Side-chain replacements in a nanobody against a DUF3768 protein

A tyrosine on a helix, just beyond a glycine-rich loop, marked the modelled binding site on the target, a DUF3768 domain-containing protein from Pontibacterium. All structures and binding outcomes described here were computed, and none was measured.

Target sequence: MNERTELIRKYNDSFRSRVADPIACQHLIDADLLHIHFTVGIGALTGGGPGYLEILGAVQNAEISEGNDPYGEHDFGAFEHKGAKCYWKFDYYDKLKARGSEDPADLDLTLRVLTIMLASEY

Starting nanobody: QVQLQESGGGLVQAGGSLRLSCVASGRLSSDYFEVWFRQAPGKERKFVAAIDDRGTLYAESVKGRFTISRDNAKNTVHLQMNSLKPEDTAVYYCHSVRKEWIRWYWGKGTQVTVSS

Modelled complex:
Amino acid sequence: MNERTELIRKYNDSFRSRVADPIACQHLIDADLLHIHFTVGIGALTGGGPGYLEILGAVQNAEISEGNDPYGEHDFGAFEHKGAKCYWKFDYYDKLKARGSEDPADLDLTLRVLTIMLASEY
Amino acid sequence: QVQLQESGGGLVQAGGSLRLSCVASGRLSSDYFEVWFRQAPGKERKFVAAIDDRGTLYAESVKGRFTISRDNAKNTVHLQMNSLKPEDTAVYYCHSVRKEWIRWYWGKGTQVTVSS
């Protein structure tokens, strides 16, 4: 694919591969590169903390199907956890989180928000 | 840091009502969601109800009987429990979660006992 899309995919895969590692994930958060957002449905599903850590492991290990990835960015996926269908999704914001990023391939311009939710909350 | 304190539990006859409260010592805001869980003796902790700035969610077993609400100005979450049944007997826990990267807090729990 084009270089921009490949770079976006590379960053999304790299960030997702680190969300279940507390040290690596914290580095991304501290660098203002990543926020993680759980919905109330995930709170219900996991039984509260520390169950959120198990779901981060599921997101890290989730496979991406072509039906959920039409642009090849690896910015959305589905997984099952404790019998419930869940989604994870990256959104690209500017550093103020006021509007969309001008260039998701540029980490200096972009804050990625990883949202984890029940399919019913999408 | 946020500390949570539940109150309003007690003994009530089946068909009765109780109102649980959870007061936070720190600031609650749109950045948090709150959840009530309950745990009966020898059982796993189970979801009851949740609330955030977008809405509410209820376990199927309590829909139509329980209502969750929150007052952000008073840092308080409530659980109104109506038409109580013996199977609602449990310790009820307040749980608060910061949405944008996890910090979570638990209360110490309040006992609810529903007699037949």

Residues are numbered sequentially along each chain, not by an antibody scheme. In the starting complex, that tyrosine, target Y52, lay against binder F33, V97 and W104 and hydrogen-bonded to binder H95. Target V40 nestled between CDR1 and CDR2, while the target's G47 to G49 loop met the framework and CDR3. Each variant was made from the working design, meaning the best so far, and compared with it.

The prediction for D52E was that it weakened binding. Binder D52, in CDR2, had rested against target V40, and the variant gave no reliable pose. Glutamate keeps the charge but adds a methylene, which suggests that the reach of the side chain mattered.

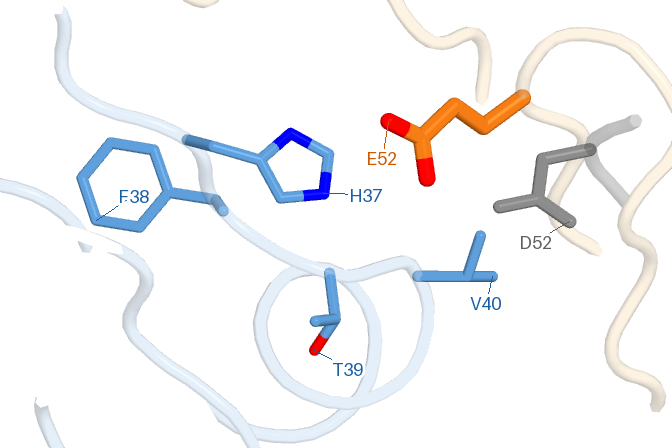
D52E is shown with the old side chain in gray, the new one in orange, and target H37, F38, T39 and V40 in blue. The close-ups each come from a single predicted structure, whose polar contacts are dashed; some don't hold up in repeat predictions, and the text doesn't count them.

Here W104Y lowered predicted binding. The CDR3 tryptophan had covered target G49, P50, Y52 and L53, where the loop runs into a helix. The variant could not be placed with confidence, but a smaller, more polar ring would plausibly cover this surface less well.

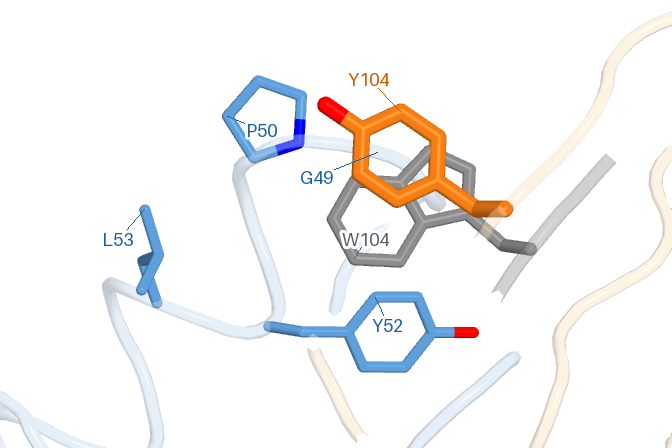
W104Y is shown beside target G49, P50, Y52 and L53.

K99F + E100M + W104Y against the working design gave a large predicted advantage to the working design. In CDR3, K99 had leaned on target H37, E100 had hydrogen-bonded to target H35, and W104 had covered the patch around target P50. No dependable pose emerged. The loss exceeded that of W104Y alone, so exchanging one or both charged residues for hydrophobic ones probably added to the cost.

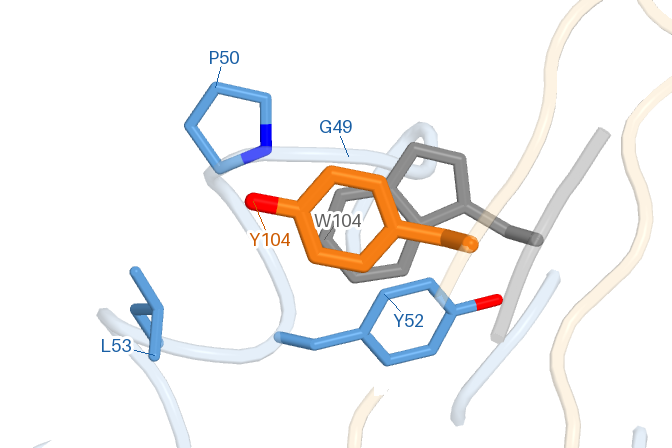
The W104Y replacement of this variant is shown with target G49, P50, Y52 and L53.

The expected effect of D52I was much weaker binding. Isoleucine might seem a natural partner for target V40, which the aspartate had touched, yet the complex was left uncertain. Its branched shape or the missing carboxylate may have been responsible.

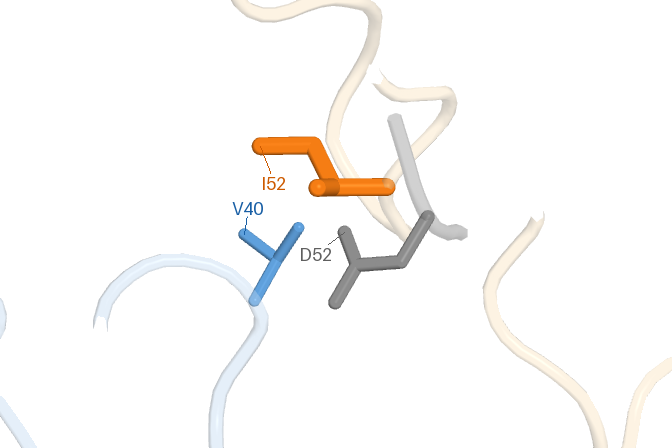
D52I is shown next to target V40.

F33Y was predicted to leave binding about unchanged. The CDR1 phenylalanine had contacted target F38, V40, G43 and Y52. Tyrosine lay against target F38, T39 and V40 and hydrogen-bonded to Y52, apparently trading some packing for a polar contact at no net gain. The working design kept F33.

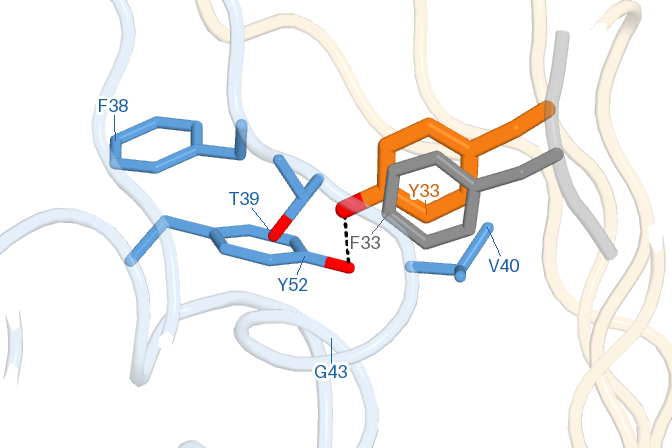
F33Y is shown among target F38, T39, V40, G43 and Y52.

Here F33W sharply lowered modelled binding. No trustworthy pose remained to compare with the phenylalanine's seat among target F38, V40, G43 and Y52. A space that accepted an added hydroxyl was probably too tight for an indole.

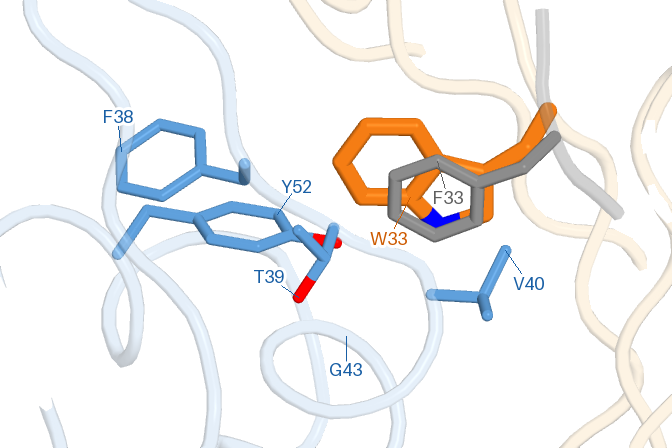
F33W is shown among target F38, T39, V40, G43 and Y52.

Between L57F and the working design, the computed advantage went to the working design. Binder L57 had formed part of the CDR2 surface around target V40. The variant's pose was uncertain, but a broad, rigid ring may fit around a valine less well than leucine does.

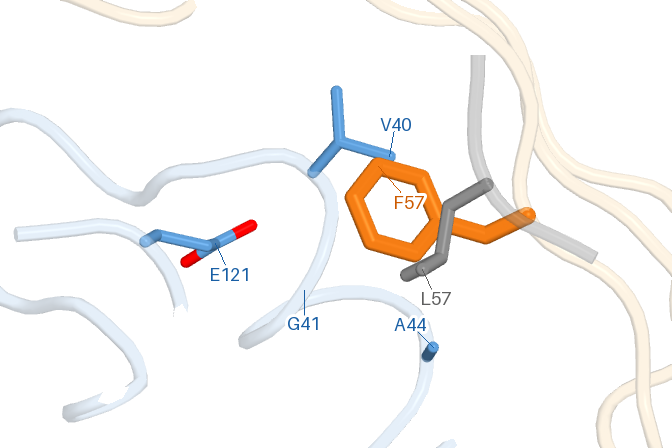
L57F is shown near target V40, G41, A44 and E121.

With V97A + E100N + W101F, binding was expected to be neither clearly stronger nor weaker. In CDR3, A97 still touched target Y52, and N100 exchanged the glutamate's hydrogen bond to target H35 for a main-chain pairing with I36. Binder W101 had hydrogen-bonded to target Q26 and rested on I29, whereas F101 only grazed target I29 and I36. Gains and losses may have cancelled, and the replacements were not kept.

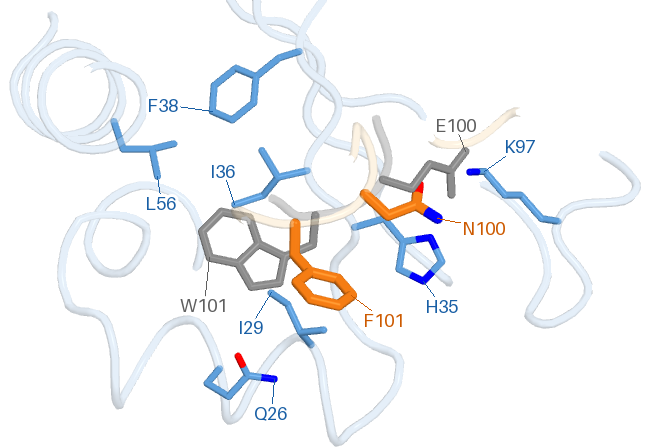
W101F and E100N are shown with target residues including Q26, I29, H35 and I36.

The prediction for D52R was that it greatly weakened binding. A long, positive side chain replaced the short, negative one beside target V40, and no reliable complex resulted. Since glutamate had also fared worse, charge alone seemed unlikely to explain this position's sensitivity.

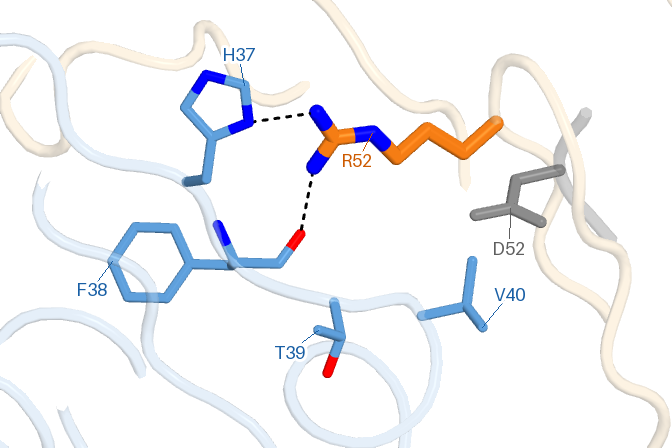
D52R is shown beside target H37, F38, T39 and V40.

Here F33K + L57G + E100R lowered predicted binding by a wide margin. Binder F33 and L57 had flanked target V40, and binder E100 had bonded to target H35. The variant had no settled pose. Stripping hydrophobic cover from the valine was a plausible cause, though inseparable from the charge reversal in CDR3.

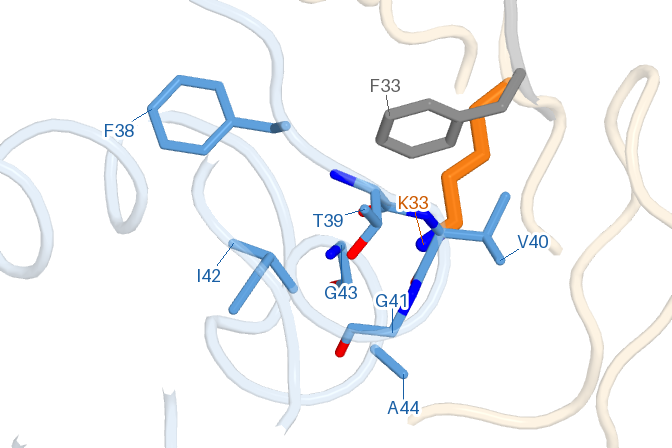
F33K is shown near target F38 through A44, with the variant laid onto the earlier design's pose.

I102H against the working design gave the predicted advantage to the variant. Both the old and the new CDR3 side chain lay against target F38, so the contacts did not explain the gain. Histidine's flat, polar ring may have suited that aromatic neighbour better. I102H entered the working design.

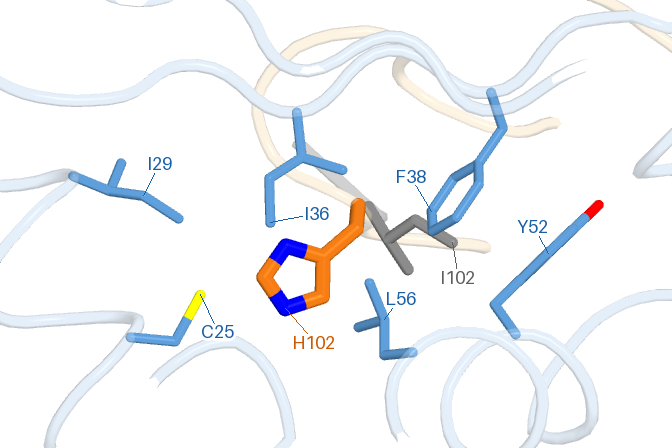
I102H is shown with target C25, I29, I36, F38, Y52 and L56.

The expected effect of D52E, now alongside binder H102, was much weaker binding. The aspartate's contact with target V40 again gave way to an uncertain pose. The change in CDR3 had apparently made no room for a longer acid in CDR2.

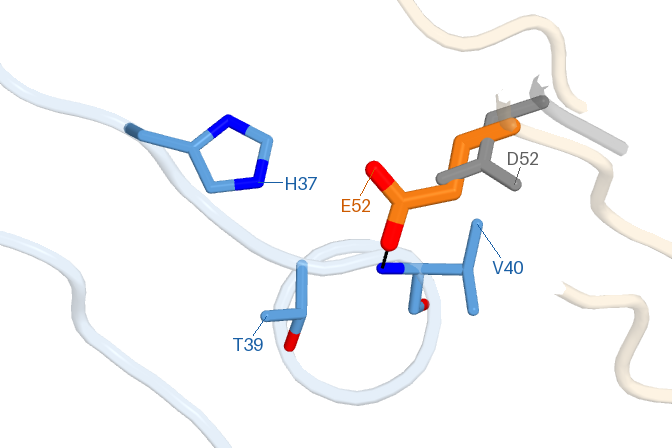
D52E is shown beside target H37, T39 and V40.

F33L + E100N + W101F was predicted to strengthen binding greatly, and it became the working design. Binder L33 kept contact with target F38 and V40 but released T39, G43 and Y52. Binder E100 had engaged target H35 and formed a salt bridge with target K97; N100 instead hydrogen-bonded to target Q26 and touched I29. Whereas binder W101 had rested on target I29, F101 settled against target I36, H37, F38 and Y52.

The effects spread further. Binder Y32 reached target H37, binder D52 gained a hydrogen bond to the backbone of target V40, and binder H102 reached target C25. The smaller leucine may have opened room for F101 near target Y52. E100N + W101F had brought no gain earlier, but that variant differed at binder positions 33, 97 and 102, so no single replacement could take the credit.

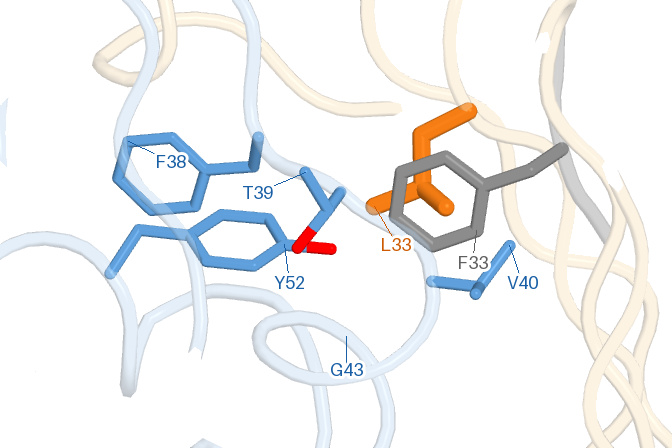
F33L is shown among target F38, T39, V40, G43 and Y52.

Here L33F + G55A + F101W steeply lowered computed binding. Binder F33 regained its broader footprint, including target Y52, and W101 returned to target I29. The Y32 contact with target H37 and the D52 bond to target V40 disappeared. In CDR2, alanine only brushed target V40, as glycine had. This pattern supported cooperation between binder L33 and F101, although a cost from G55A could not be excluded.

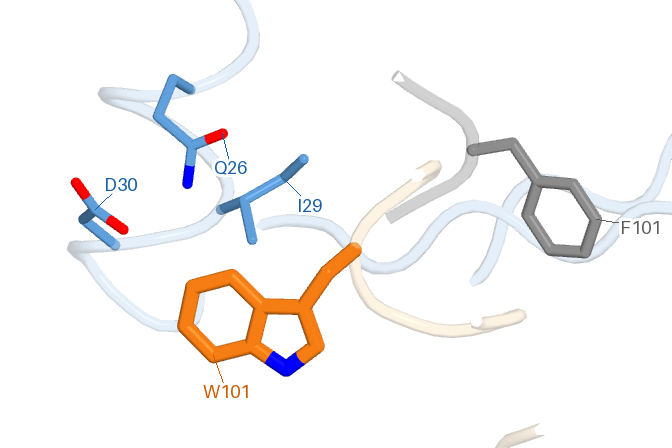
F101W is shown near target Q26, I29 and D30, with the old binder laid onto the new pose.

Between D52S + R54P + R103K and the working design, the modelled advantage lay with the working design. Serine lost the aspartate's hydrogen bond to target V40 and only skimmed F38, T39 and V40. Proline, also in CDR2, gave up the arginine's faint contacts with target H37, T39 and T115, while CDR3 position 103 grazed target Q26 either way. The lost bond was a plausible cause, though proline might also have reshaped the loop.

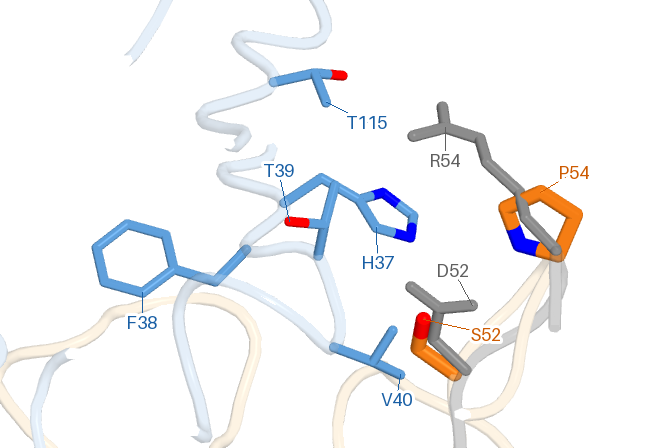
D52S and R54P are shown with target H37, F38, T39, V40 and T115.

The expected effect of L33Y + I51L + K99V was far weaker binding. Binder L33 had touched target F38 and V40, I51 in CDR2 had scarcely reached that valine, and K99 had lain on target H35 while pairing its backbone with target I36. No dependable pose emerged. Tyrosine, tolerated earlier, may now have crowded binder F101, or the branched V99 may have disturbed CDR3.

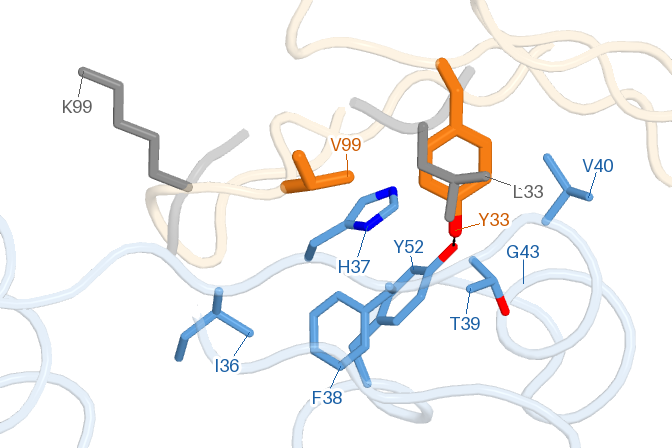
L33Y and K99V are shown with target I36 through V40, G43 and Y52.

R54G + K99M + H102F was predicted to leave binding roughly unchanged. Glycine dropped the arginine's marginal contacts, and M99 touched target H37 in place of H35 and I36. Binder H102 had hydrogen-bonded to the backbone of target V19 amid A20, P22, C25, L53 and L56, whereas F102 lay against target F38, Y52, L53 and L56. New hydrophobic contacts may have offset the lost hydrogen bonds. The variant was not adopted.

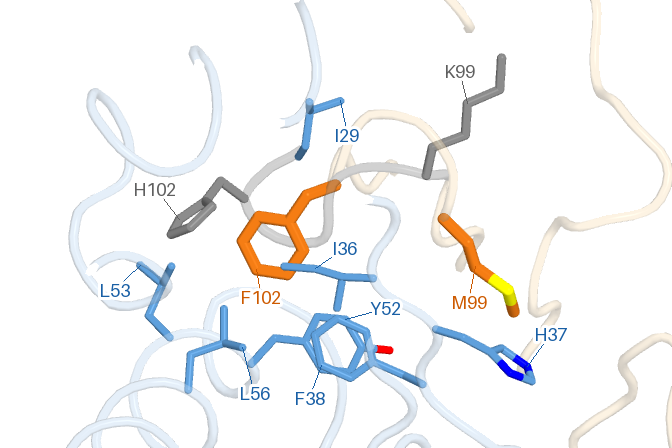
H102F and K99M are shown with target residues including H37, F38, Y52, L53 and L56, with the old binder laid onto the new pose.

The best design overall carried F33L + E100N + W101F + I102H. It had a confidently modelled interface and was predicted to bind far better than the starting nanobody.

Final nanobody: QVQLQESGGGLVQAGGSLRLSCVASGRLSSDYLEVWFRQAPGKERKFVAAIDDRGTLYAESVKGRFTISRDNAKNTVHLQMNSLKPEDTAVYYCHSVRKNFHRWYWGKGTQVTVSS

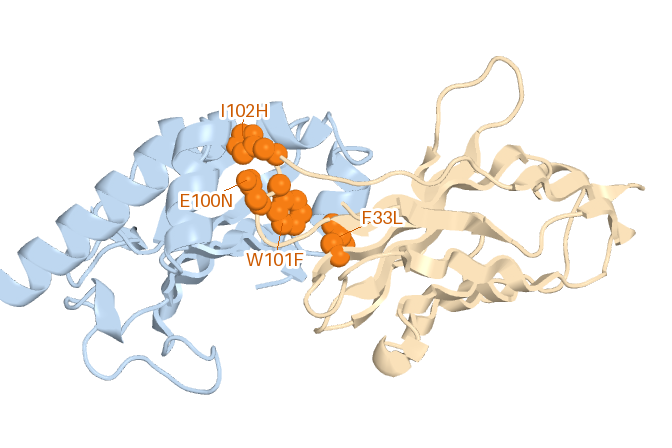
The whole final complex is shown with the target in pale blue, the binder in pale orange, and the side chains that differ from the start as orange spheres.

Around target V40, the predictions favored a close fit from binder L33, A50, D52 and L57. The short aspartate, able to bond to the valine's backbone, fared better than every alternative tried. Around target F38 and Y52, they favored a phenyl ring at binder position 101, together with leucine at 33 and asparagine at 100. Histidine at 102 was the only replacement that helped on its own. Along the target's glycine-rich loop, they favored the broad indole of binder W104, while binder F37, H95 and W106 held that loop but were never varied.

The predictions argued against longer or branched side chains at binder position 52, phenylalanine at 57, tyrosine at 104 and tryptophan at 33. Once binder F101 was seated, variants that restored an aromatic ring at 33 also fared poorly, so positions 33 and 101 are probably best chosen together.